# Nanobody design against a plasmid stabilization protein

Target, plasmid stabilization protein from the Microgenomates group: MYEVKFTPKGKRDLKKLSKDIRSRVVKKLEFYSKEPDPLEFSKPLVDLPPATHRFKVGSYRIAFYIEEKIIFIVRIRHRKDIYR

Starting nanobody, numbered sequentially along the chain: QVQLVESGGGSVQAGGSLRLSCAASGYTSSINGYGWFRQAPGKEREGVAALNLLIDQAYYADSVKGRFTVSLDNAKNTVYLQMNSLKPEDTALYYCAASSRLSTDLLDPKNYQYWGQGTQVTVSA

Predicted starting complex, target first:
């Protein structure tokens, strides 16, 4: 089981989402954190350091990295905005 | 690494009100939710009210909906449970709890890592 933590930017991104989308994101992150290998649900991400991977929830991308069984959420962006 | 101290319990006649307080200290920046639980003698501990800090949403057991209100004072790191229209069946030991986990089921005590020692609420007919 993995812990999930938000960087300051990640938490700000979460709070900007509508309540419905925020709830969907939190529920998906809860699901991934309980999996033996959360990376199996992700794709690599190279252009948004320190994130190394991203999850997909609807039209949103959740950029993260993992350190010592902690998933650190760095950014949450709409797919149109992920590199802005 | 989080300590929780409840206060505000006591005895009240049916129809009365009480406000419980839960002062949180320690590494509170890691907390994603707070909950109030209660346990009557011979019964399982049950969720009463909870506050999900990630989505800013409160949850209530059906038995207390409309009568109880959970809230948080961020400046004081203090969680409140306002209990109105109290009934004898609300008599129980009330616990404050905090969760550092990412969970959407915050009325389930299994999702909580930090617990207070409890404060007694007694409602007489």
């Amino acid at each position: 089981m993995y812990e999930v933590k938000f960087t300051p930017k990640g938490k700000r991104d979460l709070k900007k989402l509508s309540k419905d989308i925020r709830s969907r994101v939190v529920k998906k992150l809860e699901f991934y954190s309980k999996e033996p290998d959360p990376l199996e649900f992700s794709k690599p991400l190279v252009d948004l350091p320190p994130a190394t991977h991203r999850f997909k929830v609807g039209s949103y991308r959740i950029a993260f990295y993992i350190e010592e069984k902690i998933i650190f959420i760095v950014r949450i962006r709409h797919r149109k905005d992920i590199y802005r | 690494q989080v300590q929780l101290v409840e206060s505000g319990g006591g005895s009240v006649q049916a129809g009365g009100s009480l406000r419980l307080s839960c002062a949180a200290s320690g590494y509170t920046s890691s907390i994603n939710g707070y909950g109030w639980f209660r346990q009557a003698p011979g019964k399982e501990r049950e969720g009463v009210a909870a506050l999900n800090l990630l989505i800013d949403q409160a949850y209530y057991a059906d038995s207390v909906k409309g009568r109880f209100t959970v809230s948080l004072d961020n400046a004081k790191n203090t969680v409140y449970l306002q209990m109105n229209s109290l009934k004898p069946e609300d008599t129980a030991l009330y616990y404050c709890a905090a969760s550092s986990r990412l969970s959407t089921d915050l009325l389930d005590p299994k999702n909580y890592q930090y617990w207070g020692q409890g404060t007694q609420v007694t409602v007489s007919a």

Every structure and binding verdict here comes from computation rather than experiment.

## Mutant 1: T104S

Is the predicted effect of T104S on affinity positive, negative, or null? Essentially null, so the starting design remains the running best.

T104, in the binder's CDR3, rests against target K27 and hydrogen-bonds to target E30, including through the backbone. Serine keeps the hydroxyl and the hydrogen bonding but loses the K27 contact, while binder L102 slips off target V26. Threonine's extra methyl group appears dispensable.

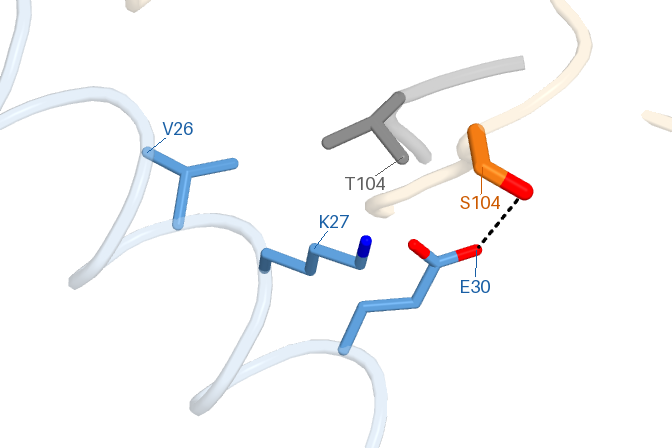
T104S near target V26, K27 and E30, with the old side chain in gray, the new one in orange and target residues in blue. These views use one predicted model apiece and draw its polar contacts as dashes; the text counts only contacts that most of the models share.

## Mutant 2: S30E and L102V

How does the S30E, L102V mutant stack up against the running best on predicted binding? Far ahead of it, and both replacements are carried forward.

In CDR3, L102 lies against target V4, V26, L29 and E30, whereas the shorter valine keeps only V4 and V26. Binder L54 gains contact with target K11, and binder T104 with target V26. Binder position 30, in CDR1, has no lasting contact before or after. Valine may let the loops settle more snugly, but neither replacement can be credited separately.

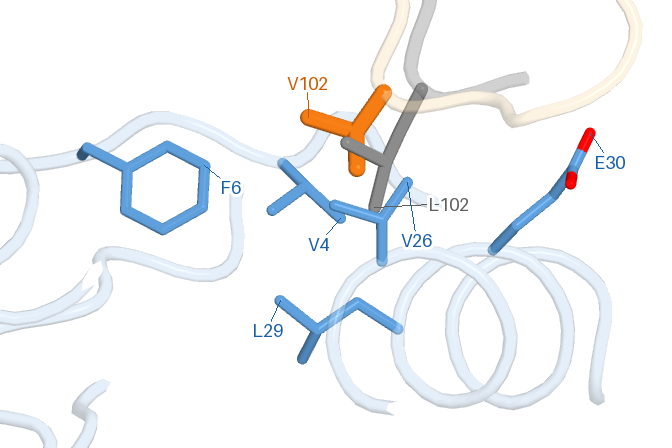
L102V near target V4, F6, V26, L29 and E30.

## Mutant 3: L53F

Is L53F predicted to be beneficial, detrimental, or neutral? Strongly detrimental, so it is dropped.

Binder position 53, in CDR2, makes a backbone hydrogen bond to target K15 with either side chain. The visible change is next door, where binder L54 loses target F6. The bulky ring may disturb how the loop presents L54.

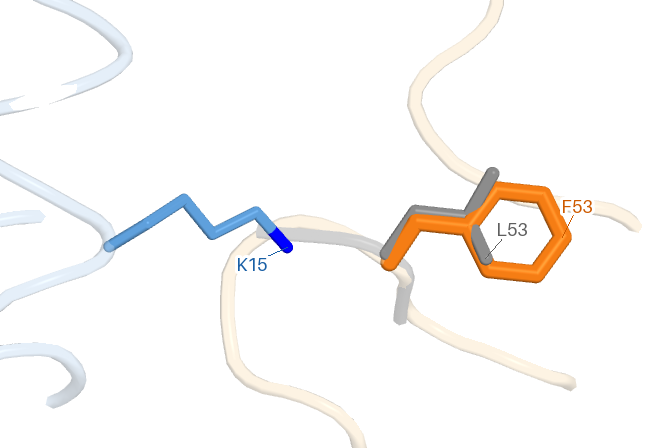
L53F beside target K15.

## Mutant 4: L54Q

Is predicted binding to the target diminished in the L54Q mutant? Yes, greatly, and leucine stays.

Binder L54, in CDR2, nestles against target F6, K11, L14 and V26, a largely hydrophobic patch spanning strand and helix. With glutamine, no reliable bound arrangement emerges. A polar amide is probably a poor substitute for leucine on such a surface.

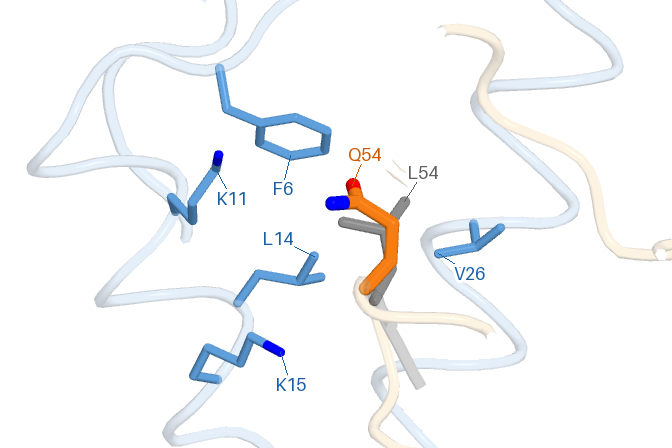
L54Q among target F6, K11, L14, K15 and V26.

## Mutant 5: Q57S

Is the computed effect of Q57S on affinity positive, negative, or null? Positive, and this mutant becomes the running best.

In the design it is compared with, Q57 of CDR2 has no stable hold on the target. Serine only grazes target K19, and binder L54 gives up target K11. These contacts do not explain the gain.

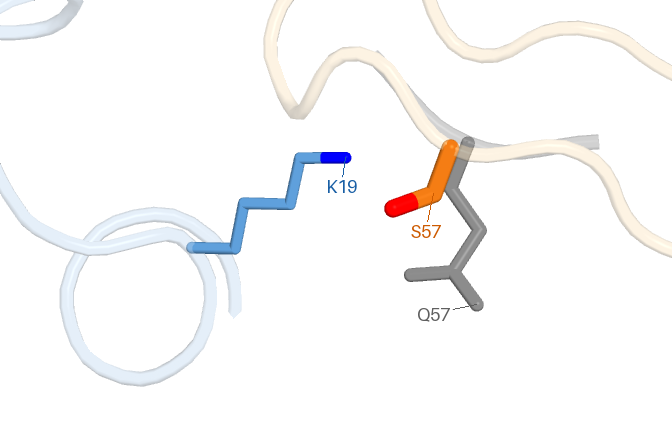
Q57S beside target K19.

## Mutant 6: S29K and L54Y

Where does the S29K, L54Y mutant stand against the running best on expected binding? Far behind it, so neither replacement is kept.

Binder S29, in CDR1, brushes target K11. Binder L54 sits against target F6, L14 and V26, with a backbone hydrogen bond to target R22. The mutant has no dependable docked position. Tyrosine's size and hydroxyl may be unwelcome on the hydrophobic patch, though the lysine's share is not separated here.

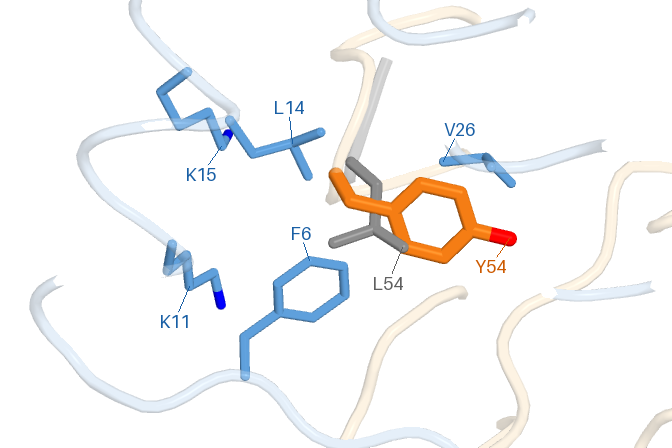
L54Y among target F6, K11, L14, K15 and V26.

## Mutant 7: L54G and S103I

Which label fits L54G with S103I in the predictions: beneficial, detrimental, or neutral? Severely detrimental, and the pair is discarded.

Glycine removes the side chain that covers target F6, L14 and V26. In CDR3, isoleucine removes the S103 hydroxyl that hydrogen-bonds to target E30. The complex can no longer be modelled with confidence, and either loss could contribute.

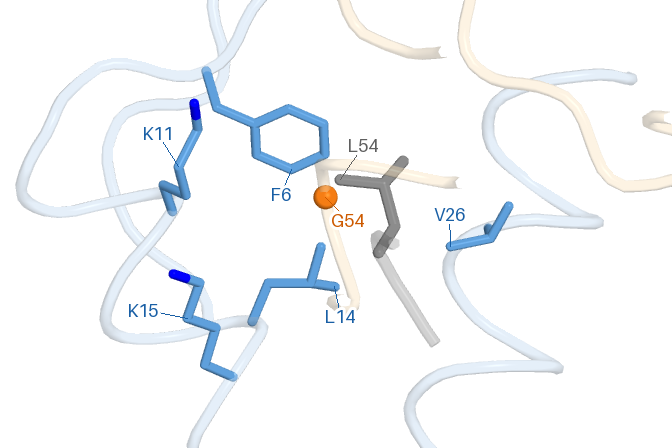
L54G among target F6, K11, L14, K15 and V26.

## Mutant 8: A58P, S103I and L106V

Is expected binding diminished by A58P, S103I and L106V together? Yes, and the running best stands.

Binder positions 58 in CDR2 and 106 in CDR3 make no persistent target contact in either form. I103 trades serine's hydrogen bond to target E30 for a faint touch on target V26 and E30. Binder L54 picks up target K11 and binder T104 leans on target E30, evidently without compensating. The lost bond is a plausible cause, although the other replacements could alter loop shape.

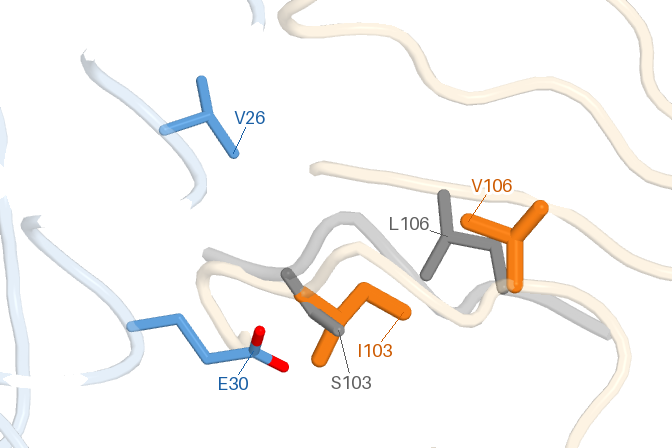
S103I and L106V, with target V26 and E30.

## Mutant 9: N32Y and S103K

Is the modelled effect of N32Y with S103K on affinity positive, negative, or null? About null, so neither is carried forward.

In CDR1, N32 only skims target K11, while tyrosine lies against target F6 and hydrogen-bonds to its backbone. Binder K103 rests on target E30 without serine's hydrogen bond. Binder S29 adds a backbone hydrogen bond to target K11, and binder T104 presses on target E30. Gains and losses may cancel, or lysine's positive charge may suit its acidic neighbour well enough.

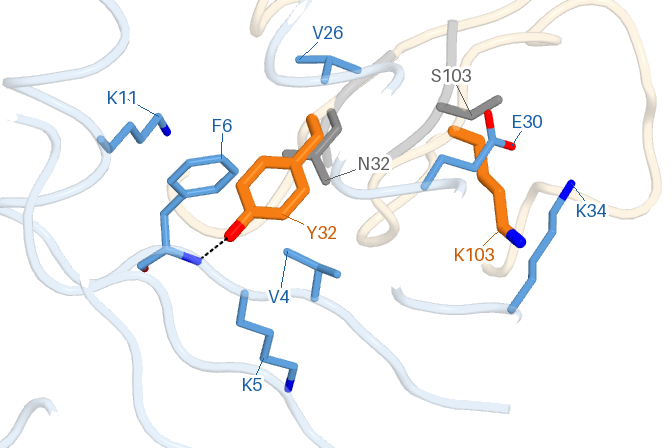
N32Y and S103K, with target residues including F6, K11 and E30.

## Mutant 10: I55T and S103Y

How does the I55T, S103Y mutant compare with the running best on computed binding? It falls far behind and is set aside.

I55, in CDR2, lies along the target helix at S23 and V26 and makes a backbone hydrogen bond to target R22. The smaller, more polar threonine retains only V26. Binder Y103 loses the hydrogen bond to target E30 and scarcely reaches that residue or target V26, although binder V102 and T104 gain packing against target E30. Both loops lose a hydrogen bond, so the blame cannot be assigned.

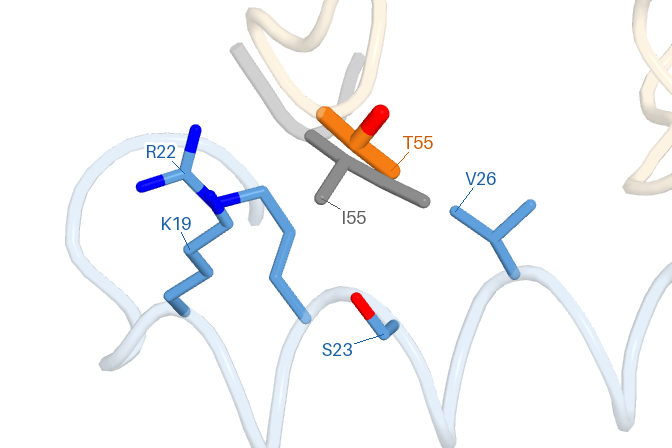
I55T near target K19, R22, S23 and V26.

## Mutant 11: L54Q

With S57 now in the binder, is L54Q predicted to be beneficial, detrimental, or neutral? Heavily detrimental, and again rejected.

Leucine covers target F6, L14 and V26 and has its backbone hydrogen bond to target R22. Glutamine once more leaves the binder without a credible placement. The same result in both backgrounds supports reading L54 as a hydrophobic anchor.

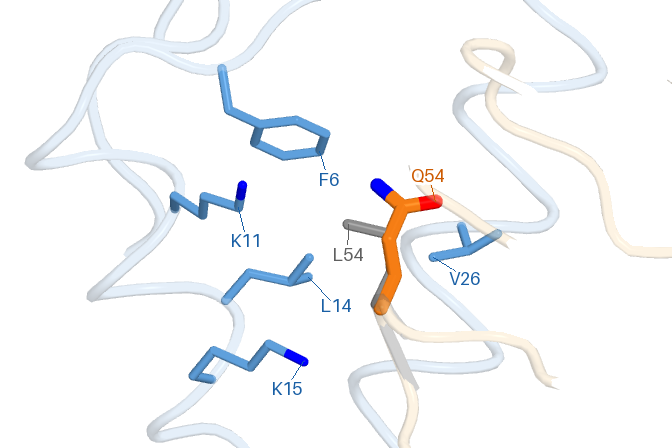
L54Q with target F6, K11, L14, K15 and V26.

## Mutant 12: S103I

Is modelled binding diminished by S103I alone? Yes, so serine stays.

Binder S103 hydrogen-bonds to target E30, whereas isoleucine makes only glancing contact with target V26 and E30. A hydrocarbon side chain likely offers the carboxylate nothing in exchange for the hydroxyl. This replacement could by itself account for the decline in mutant 8.

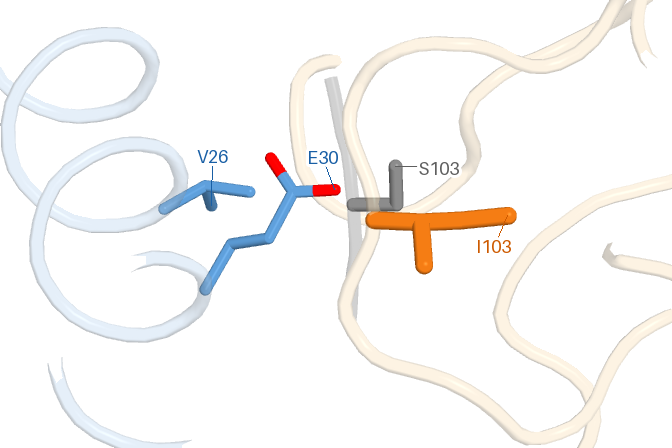
S103I near target V26 and E30.

## Mutant 13: D56G, S103I and T104S

Is the expected effect of D56G, S103I and T104S on affinity positive, negative, or null? Negative, and the set is not kept.

D56, in CDR2, forms salt bridges with target K15 and R22. Glycine loses them but retains the backbone hydrogen bond to target K19, and binder L53 loses its bond to target K15. Binder I103 rests on target E30 without hydrogen bonding, while S104 keeps target K27 and E30 but lets go of V26. Since S103I alone is predicted to weaken binding, the value of the salt bridges remains uncertain.

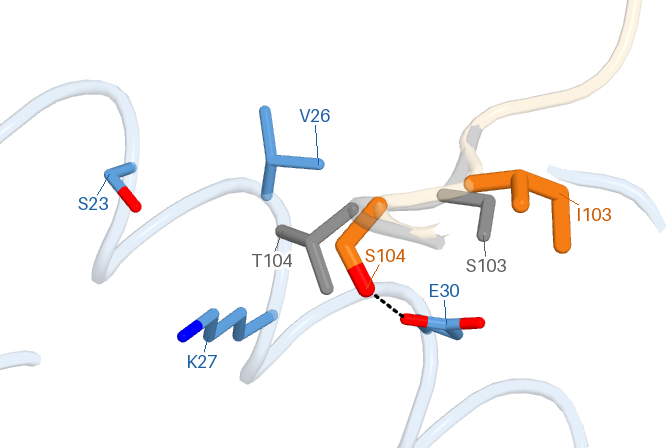
T104S and S103I near target S23, V26, K27 and E30.

## Mutant 14: L54F and S103N

How does the L54F, S103N mutant stack up against the running best on predicted binding? Far behind it, so both are dropped.

Binder F54 keeps leucine's contacts with target F6, L14, V26 and R22. However, binder I55 loses target V26, and binder D56 loses its backbone bond to target K19, suggesting that the larger ring displaces its neighbours. Binder N103 merely brushes target E30 and K34, without serine's hydrogen bond, while binder V102 and T104 settle against target E30. Either replacement may contribute.

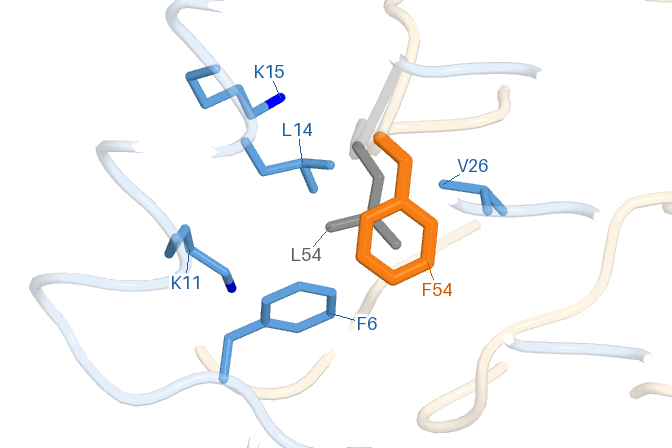
L54F among target F6, K11, L14, K15 and V26.

## Mutant 15: I55V, S57G and S103I

Do the predictions make I55V, S57G and S103I together beneficial, detrimental, or neutral? Strongly detrimental, and the running best is unchanged.

Binder V55 still meets target S23 and V26 but loses the backbone bond to target R22, and G57 loses the light touch on target K19. Binder I103 and T104 lie against target E30, the former without a hydrogen bond. Binder V102 and T104 both leave target V26. The drop exceeds that of S103I alone, so the CDR2 replacements probably add to it.

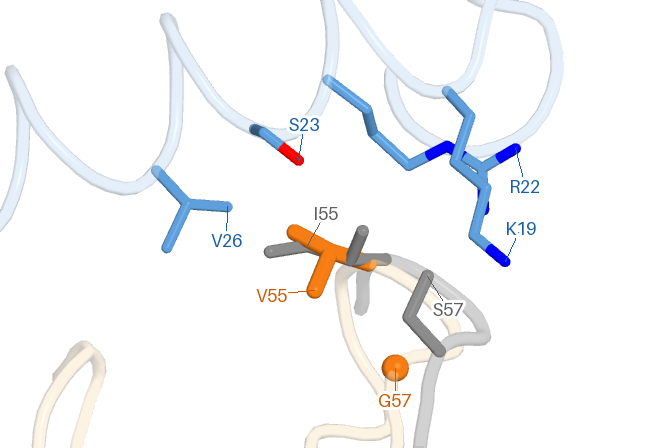
I55V and S57G near target K19, R22, S23 and V26.

## Mutant 16: S29K, N52H and T104S

Is predicted binding diminished in the S29K, N52H, T104S mutant? No; it is enhanced, and all three enter the running best.

In CDR2, N52 has no regular target contact, but histidine reaches target V26. Binder S104 releases V26 while keeping target K27 and the hydrogen bonding to target E30. Binder K29, like serine, just grazes target K11. The new histidine contact is an attractive explanation, especially as T104S was neutral earlier, but N52H is not tested alone.

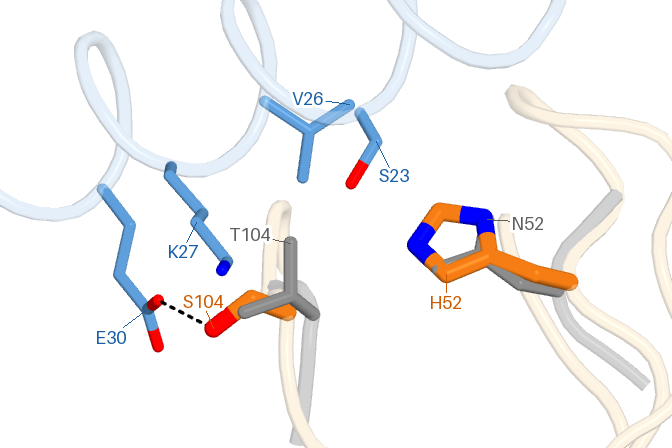
T104S and N52H near target S23, V26, K27 and E30.

## Mutant 17: L54I, S57T and V102D

Is the computed effect of L54I, S57T and V102D on affinity positive, negative, or null? Sharply negative, and none is retained.

No trustworthy complex is obtained. Aspartate puts a charge where binder V102 meets the nonpolar target V4 and V26, which is probably costly. Isoleucine also reshapes the anchor on target F6, L14 and V26, and threonine adds bulk where binder S57 skims target K19. Their individual effects are unresolved.

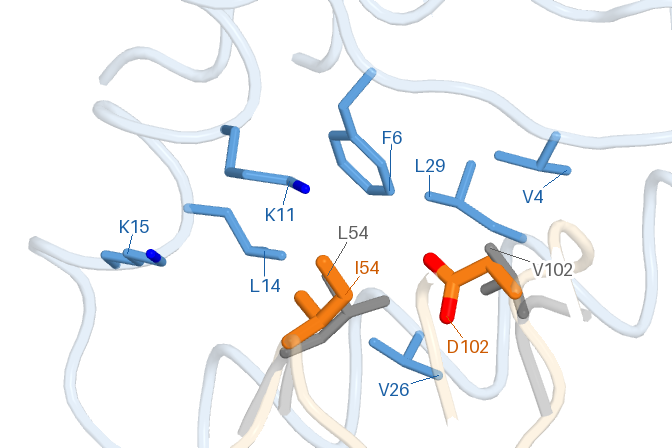
L54I and V102D, with target residues including V4, F6, L14 and V26.

## Mutant 18: L54I, D56E and S104A

How does the L54I, D56E, S104A mutant fare against the running best on expected binding? It comes in behind and is not adopted.

Binder I54 keeps target L14, V26 and R22 but misses F6. Binder E56 preserves aspartate's contacts, including the salt bridges to target K15 and R22. Binder A104 retains target K27 and the backbone bond to target E30, but lacks the hydroxyl's bond. Binder L53 and I55 lose their backbone bonds to target K15 and R22, respectively. Any of these losses could matter. Because this mutant still docks, L54I alone seems unlikely to explain mutant 17.

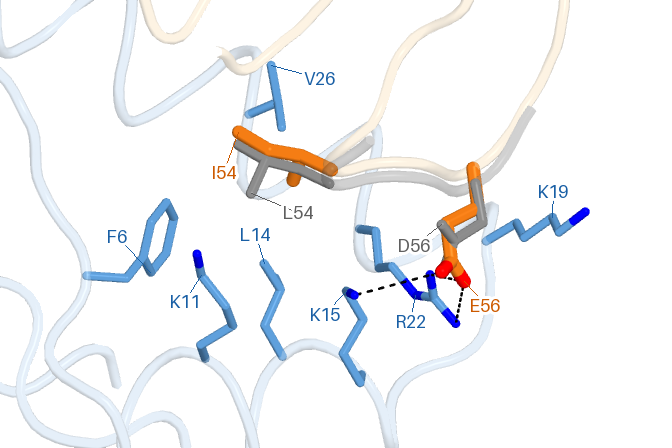
L54I and D56E, with target residues including F6, L14, K15, R22 and V26.

## What this target wants

The overall best is mutant 16, carrying S29K, S30E, N52H, Q57S, L102V and T104S. Its interface is modelled with confidence, and it is predicted to bind far better than the starting nanobody.

Final sequence: QVQLVESGGGSVQAGGSLRLSCAASGYTKEINGYGWFRQAPGKEREGVAALHLLIDSAYYADSVKGRFTVSLDNAKNTVYLQMNSLKPEDTALYYCAASSRVSSDLLDPKNYQYWGQGTQVTVSA

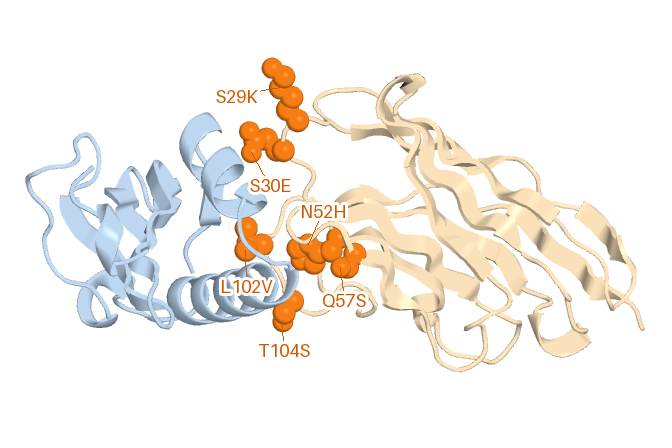
The final complex, with the target pale blue, the binder pale orange and the side chains that differ from the start as orange spheres.

The predictions favor a closely fitted hydrophobic centre around target V26. Binder L54 covers target F6, L14 and V26, I55 lies along the helix from target K19 to V26, and V102 meets target V4 and V26. H52 also reaches target V26, though its benefit, like that of V102, is seen only in combination.

Around that centre, they favor polar partners for the target's charges. An acidic side chain at binder position 56 pairs with target K15 and R22, although its importance is not isolated. Small hydroxyl side chains face target E30: serine at binder position 103, and serine or threonine at 104. Serine is also preferred to glutamine at 57.

The clearest replacements to avoid, by these predictions, are glutamine at binder position 54, phenylalanine at 53 and isoleucine at 103. Combined mutants also argue, less directly, against smaller side chains at 55 and a negative charge at 102. Above all, the predictions favor keeping L54, since every mutant that replaces it falls behind.